# Nanobody design against a YCII-related domain-containing protein

Target sequence: MKYLVMVQGTQADYEAMAGKGSADSPAWNEKDMQAMVAFMQKINDDLAESGELVDGQGLTSPARTRHVSLDGEGRPVVTDGPYGETKEVLAGYWVLDCASLERVTEIAARVARCPQPEGAPEYPVVIRPIAGSADEI

Starting nanobody binder, numbered sequentially along its chain: QVQLQESGGGLVQAGGSLRLSCAGSGRFYSITAVAWFRQAPGKEREFVSSIDIIFNKIVYRDSVKGRFTIARDNAANAVYLQMNSLKPEDTAVYYCAAASVFSDYTYWGQGTQVTVSS

Predicted complex (target, then binder):
């Protein structure tokens, strides 16, 4: 079965990773960045080796967000920019092909252990089963 | 605080090959994605290829798939673009760009000229 596994972040977190810490999210230094990169590479290497990794991507900061809606006459209305400094948004995702929800939960728990600087905010890793994949065993 | 230097451009006949290099220095340890962009005269800069080391993901523009190959050498702090079966349409200034974890491409080299004669 396929699962979408999501990690969250805020504009403040993205700025902190670029070295611009705030009261909401402490700055990341060289050691913090190296630890996170190494940890994530190992998870992704293991998932590729097991055949469970279908896709994965990191996303840029919420400042690069575009919103598109329609007005009362069906014309596009476009706005750019972030929601706010502390609004949680999707920061990255995996598409995983796992034998069970229990297995993908183990993977998500491992993701949740990713190293961060002391005092960094923490968010749950979110799992959503992908529609239409549950009928194939 | 990341510096990128491209090399390997030049003049080549159609059907020929070139290998571009992007050498990184400074705080290159924070870089997780490197991409090649190109800009032909009078045209907008366009994506060519990228490599991301966190997800081991390589992407190519459709028009270069099967002709171009991107590779990263972490020990050398370098990224390469092997360009085979070159066409006059590939003529452009090629830029190396780099992004730290989950960021935009904020670091850019100065570019290297690739000219493909018919």
């Amino acid at each position: 079965m396929k699962y979408l596994v999501m990690v969250q972040g805020t504009q403040a977190d993205y700025e902190a990773m670029a070295g611009k810490g705030s009261a909401d999210s402490p700055a990341w230094n060289e050691k913090d960045m190296q630890a996170m990169v190494a940890f994530m590479q190992k998870i992704n290497d293991d998932l590729a080796e097991s055949g469970e990794l279908v896709d994965g991507q990191g996303l840029t900061s919420p400042a690069r967000t575009r919103h598109v809606s329609l007005d009362g006459e069906g014309r596009p209305v476009v706005t750019d920019g972030p929601y706010g400094e502390t609004k949680e948004v999707l920061a990255g995702y995996w598409v995983l092909d796992c034998a069970s929800l229990e297995r993908v939960t183990e993977i998500a728990a491992r993701v949740a252990r990713c190293p961060q600087p002391e005092g960094a905010p923490e968010y749950p890793v979110v799992i959503r089963p992908i529609a239409g994949s549950a009928d194939e065993i | 605080q990341v510096q990128l230097q491209e090399s390997g451009g030049g003049l080549v006949q159609a059907g020929g090959s070139l290998r571009l290099s992007c050498a990184g220095s400074g705080r290159f340890y924070s870089i997780t994605a490197v991409a090649w962009f190109r800009q032909a005269p009078g045209k907008e800069r366009e994506f060519v290829s990228s490599i991301d080391i966190i997800f081991n993901k390589i992407v190519y523009r459709d028009s270069v798939k099967g002709r171009f190959t991107i590779a990263r050498d972490n020990a050398a702090n370098a990224v390469y673009l092997q360009m085979n079966s070159l066409k006059p349409e590939d003529t452009a200034v090629y830029y190396c760009a780099a992004a730290s974890v989950f960021s935009d491409y904020t670091y850019w080299g100065q570019g290297t000229q690739v000219t493909v004669s018919s």

All structures and binding effects described here are computed predictions, not measurements.

## Trial 1

Say we engineer V101T, S103P and D104N into the binder. Is a gain, a loss or no real change predicted?

A large loss, with no reliable binding pose. These CDR3 mutations remove V101's hydrophobic contact with target M17, M33 and M36 and D104's salt bridge to target R64, while proline constrains the loop. Any could contribute. The starting design remains the reference.

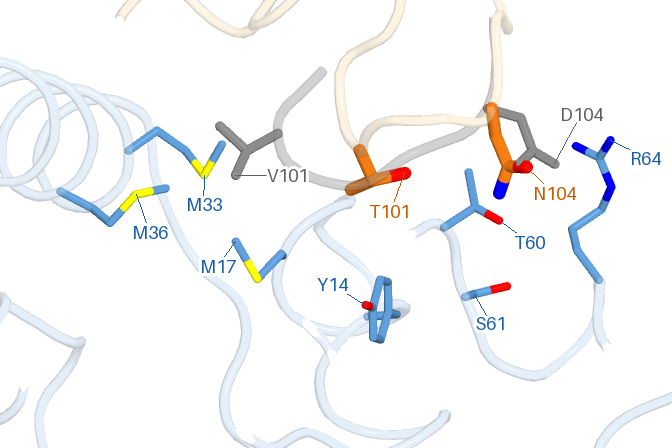
V101T and D104N overlaid on the earlier pose near target M17, M33 and R64, with old side chains gray, new ones orange and target residues blue. In every panel, a dashed line is a polar contact in that particular model; the text follows the consensus of the predictions, so the two can differ.

## Trial 2

Is predicted binding lost with F102Y?

No, it improves, and this becomes the reference. The CDR3 ring shifts from target Y14, M17 and G58 to L59. Its added hydroxyl may suit this partly polar loop, though no new hydrogen bond is evident.

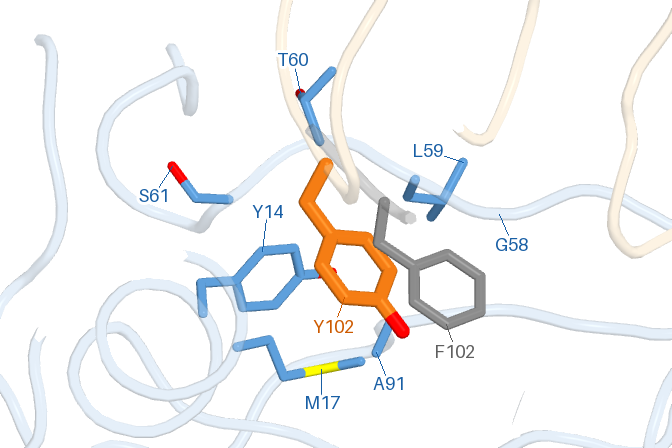
F102Y near target Y14, M17, G58 and L59.

## Trial 3

Quick check on S30L with V101N: predicted gain, loss or wash?

A gain, and both carry forward. In CDR1, S30 only grazed target M33, whereas leucine rests against A18. Position 101 trades contact with target M17 for a hydrogen bond to the Y14 backbone. Binder F55 and R72 also reach target M40 and Q41, respectively. Either mutation could be responsible.

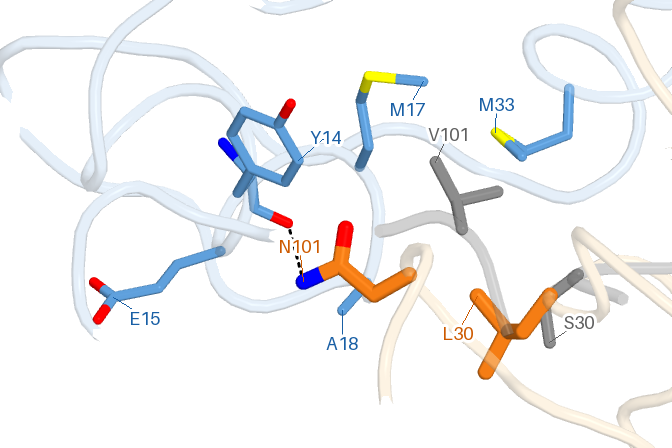
S30L and V101N near target Y14, M17, A18 and M33.

## Trial 4

Suppose we introduce I53V. Does predicted binding rise, fall or hold?

It falls, so I53 stays. Both residues hydrogen-bond to target Q41 through their CDR2 backbone, so the contacts leave the loss unexplained.

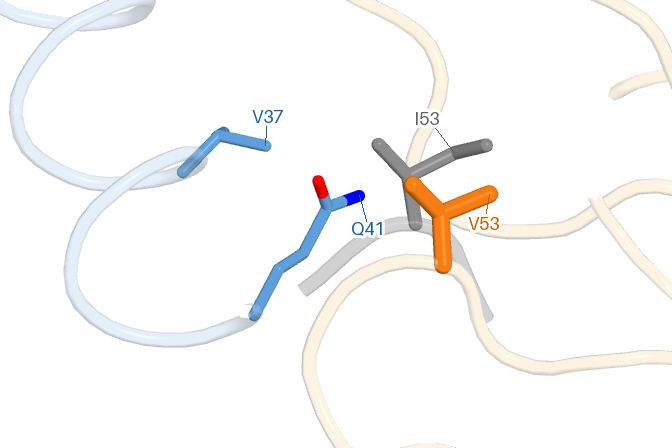
I53V beside target V37 and Q41.

## Trial 5

Do I54L, F55L and N56D cost predicted binding?

Yes, heavily, and no dependable pose emerges. In the reference, which stands, I54 touches target M36 and M40, F55 lies against G56–G58 and W94, and N56 hydrogen-bonds to D45. Losing the ring may hurt, as may placing aspartate beside the acidic D45.

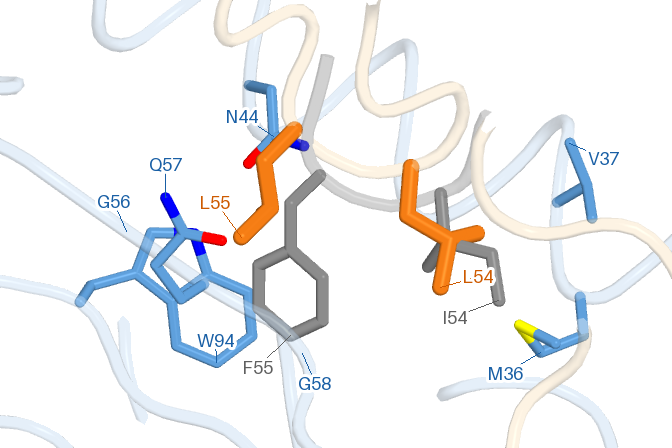
I54L and F55L near target M36, G56–G58 and W94.

## Trial 6

What is the prediction for I53D: gain, loss or wash?

A large loss, and I53 is kept. The backbone bond to target Q41 survives, but contacts shift elsewhere: F55 gains target N44 while losing M40 and G58, and R72 leaves target Q41. Since valine also falls short, isoleucine's hydrophobic bulk may help position CDR2.

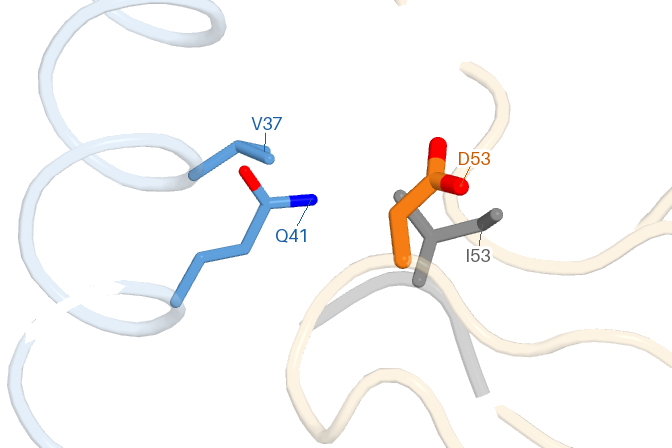
I53D beside target V37 and Q41.

## Trial 7

Say we make D52N. Is modelled binding stronger, weaker or unchanged?

Weaker, so D52 stays. Aspartate only brushes target Q57 and G58, and asparagine makes no lasting contact. Despite new hydrogen bonds elsewhere, F55 loses target M40 and binder K57 loses target Q57. The charge may help organize CDR2.

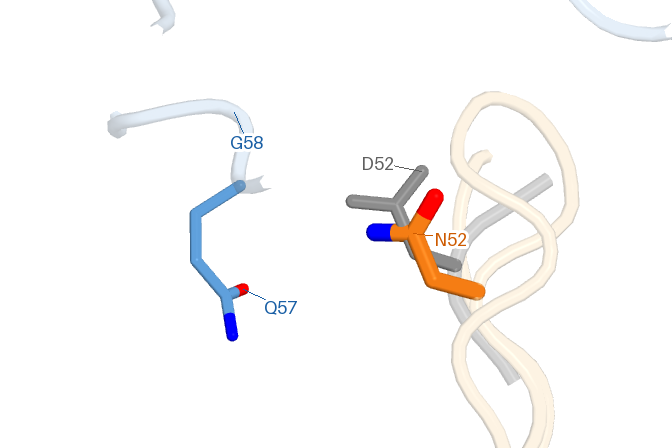
D52N near target Q57 and G58.

## Trial 8

Is binding predicted to suffer with I54L, F55N and Y102W?

Yes, severely, leaving no credible pose, and the reference stands. Small, polar asparagine probably cannot cover target G56–G58 and W94 as F55 does. However, reshaping I54 beside target M36 and M40, or enlarging Y102 beside G58–T60, could also matter.

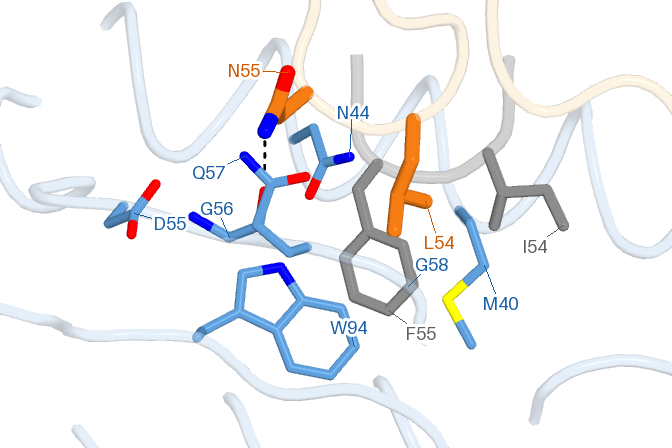
I54L and F55N near target M40, G56–G58 and W94.

## Trial 9

Consider I53Y, F55R and N56T: predicted gain, loss or wash?

A large loss, with the pose unresolved, so none is kept. Tyrosine adds bulk near target Q41, arginine puts a charge where F55 meets target W94, and threonine may miss N56's hydrogen bonds to target Q41 and D45. Their effects cannot be separated.

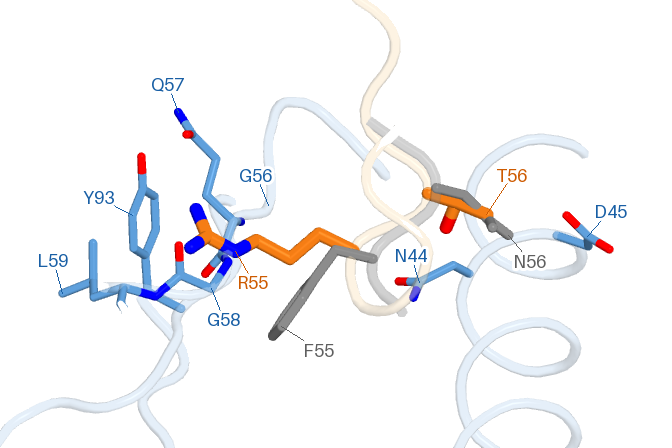
F55R and N56T overlaid on the earlier pose near target N44, D45 and G56–G58.

## Trial 10

Suppose we install N56K, A99I and Y105K. Does predicted binding rise, fall or hold?

It rises, and all three join the reference. K56 replaces asparagine's hydrogen bonds with a salt bridge to target D45, while CDR3 positions 99 and 105 have no stable target contact before or after. Elsewhere, R27 bonds to the target A18 backbone and N101 reaches target L59 and T60, though F55 loses target M40. Charge pairing is a plausible cause, but is not isolated.

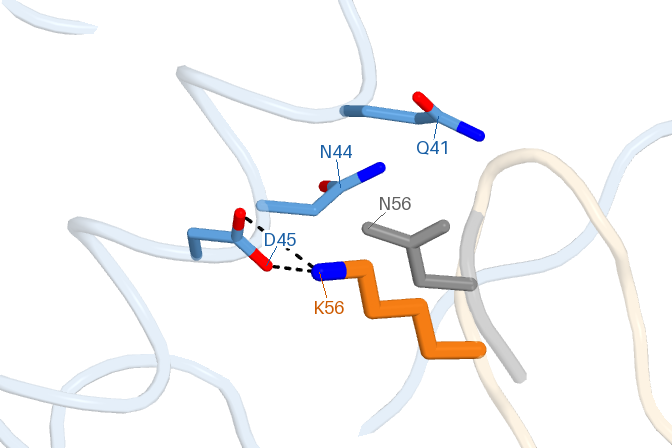
N56K near target Q41, N44 and D45.

## Trial 11

Is predicted binding lost with I31V?

No, it is about the same, and the reference is unchanged. Neither side chain at this CDR1 position engages the target, which probably explains the tolerance.

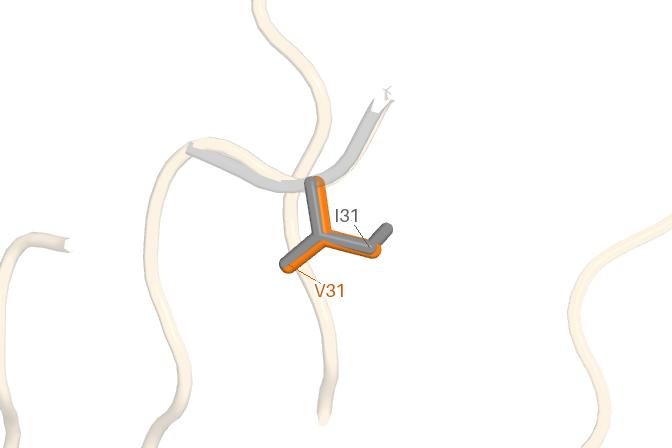
I31V, with no target residue close enough to draw.

## Trial 12

Quick check on Y29R, F55L and Y102H: predicted gain, loss or wash?

A large loss without a trustworthy pose, so the reference holds. Aromatic contacts change together: Y29 with target E30 and M33, F55 with G56, Q57 and W94, and Y102, now with Y14, M17, A18 and M33. The replacements may cover these surfaces less well.

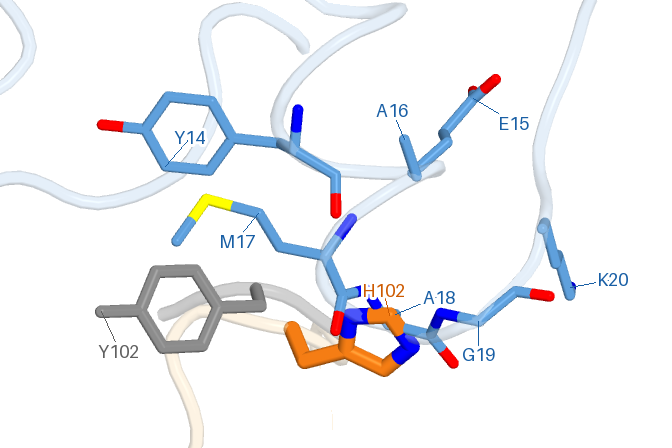
Y102H overlaid on the earlier pose near target Y14, M17 and A18.

## Trial 13

Say we combine F28T, I31V and V34Y. Is a gain, a loss or no real change predicted?

A gain, making this the reference. None of these CDR1 positions steadily touches the target before or after. L30 regains target A18 and F55 picks up target N44, while binder K57 loses target Q57. An indirect effect on loop shape is possible. Since I31V alone was neutral, F28T or V34Y probably matters.

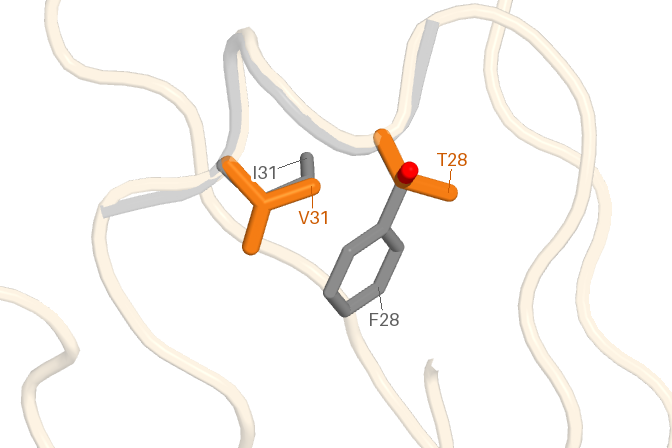
F28T and I31V, with no target residue close enough to draw.

## Trial 14

Do R27Q and Y29R cost predicted binding?

Yes, it declines, and both are dropped. Glutamine loses R27's hydrogen bond to the target A18 backbone. R29 still touches target E30 and M33, with no salt bridge evident. Either the lost bond or the lost ring could be responsible.

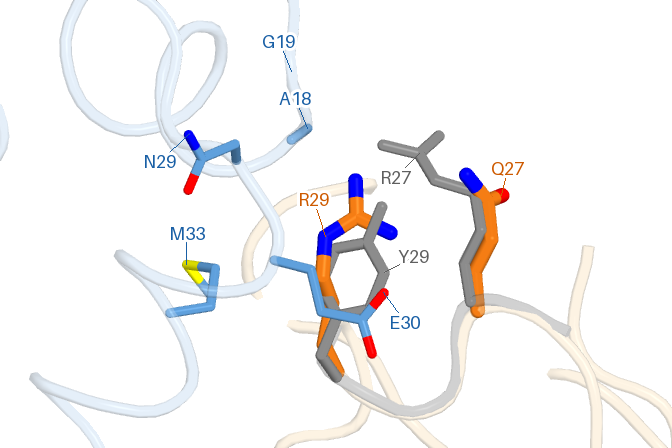
R27Q and Y29R near target A18, E30 and M33.

## Trial 15

Consider F55W, Y102W and D104I: predicted gain, loss or wash?

A loss, so the reference stays. W55 spreads to target M40, G58 and G92 and hydrogen-bonds to the Y93 backbone, while W102 adds target Y14. Yet I104 gives up D104's hydrogen bond to target S61 and sets a nonpolar group beside R64. That may outweigh the extra contact, or the larger rings may fit awkwardly.

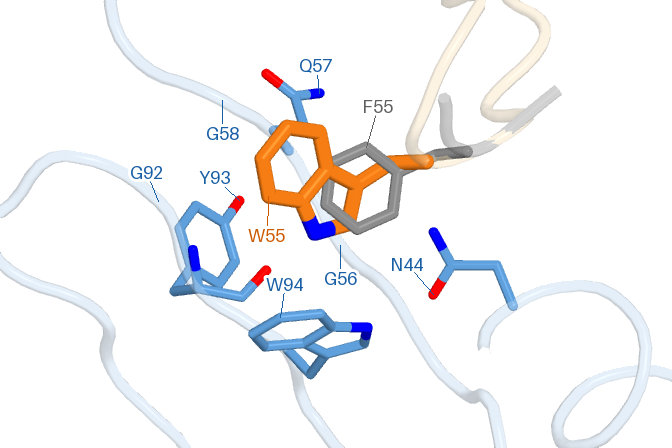
F55W near target G56–G58, Y93 and W94.

## Trial 16

Suppose we introduce L30I, F55Y and D104Y. Does predicted binding rise, fall or hold?

It falls, and none is kept. I30 leaves target A18 and merely skims M17 and M33. Y55 trades target N44 for G58, and Y104 touches target T60 and R64 but loses the hydrogen bond to S61. Each could contribute.

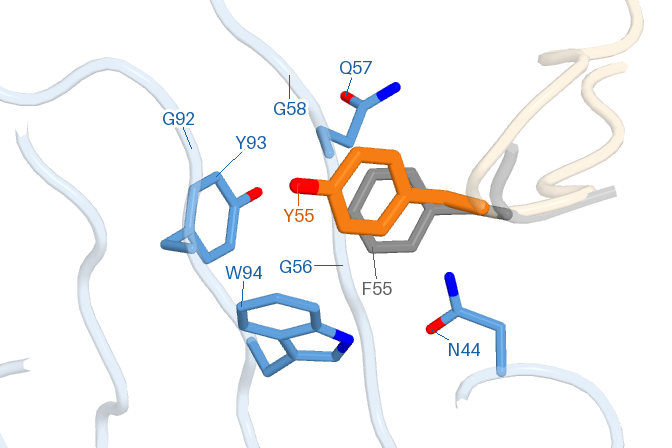
F55Y near target N44, G56–G58 and W94.

## What this target wants from a binder

The best design comes from trial 13. It carries F28T, S30L, I31V, V34Y, N56K, A99I, V101N, F102Y and Y105K, and is predicted to bind far better than the start, with a confidently modelled interface.

Final sequence: QVQLQESGGGLVQAGGSLRLSCAGSGRTYLVTAYAWFRQAPGKEREFVSSIDIIFKKIVYRDSVKGRFTIARDNAANAVYLQMNSLKPEDTAVYYCAAISNYSDKTYWGQGTQVTVSS

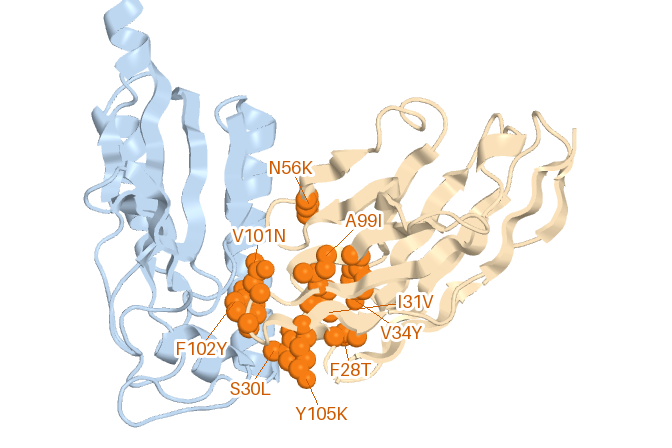
The final complex, with the target pale blue, the binder pale orange and side chains differing from the start as orange spheres.

In CDR2, the predictions favor a hydrophobic core flanked by charges. I53 and I54 hydrogen-bond through their backbones to target Q41 and N44, I54 covers target M36, V37 and M40, and F55 meets target G56, Q57 and W94. Binder K56 and K57 pair with target D45 and D55, respectively.

In CDR3, they favor polar N101 along target L59 and T60, tyrosine at 102 against target M17, A18 and M33, and acidic D104 beside target S61 and R64. In CDR1, they favor R27's hydrogen bond and L30's hydrophobic contact at target A18, with Y29's ring against target E30 and M33.

They argue against shortening or charging I53 and against neutralizing D52. Every variant replacing F55 or D104 also fares worse, though always alongside other mutations. More contact does not guarantee better predicted binding, and positions away from the interface can still matter.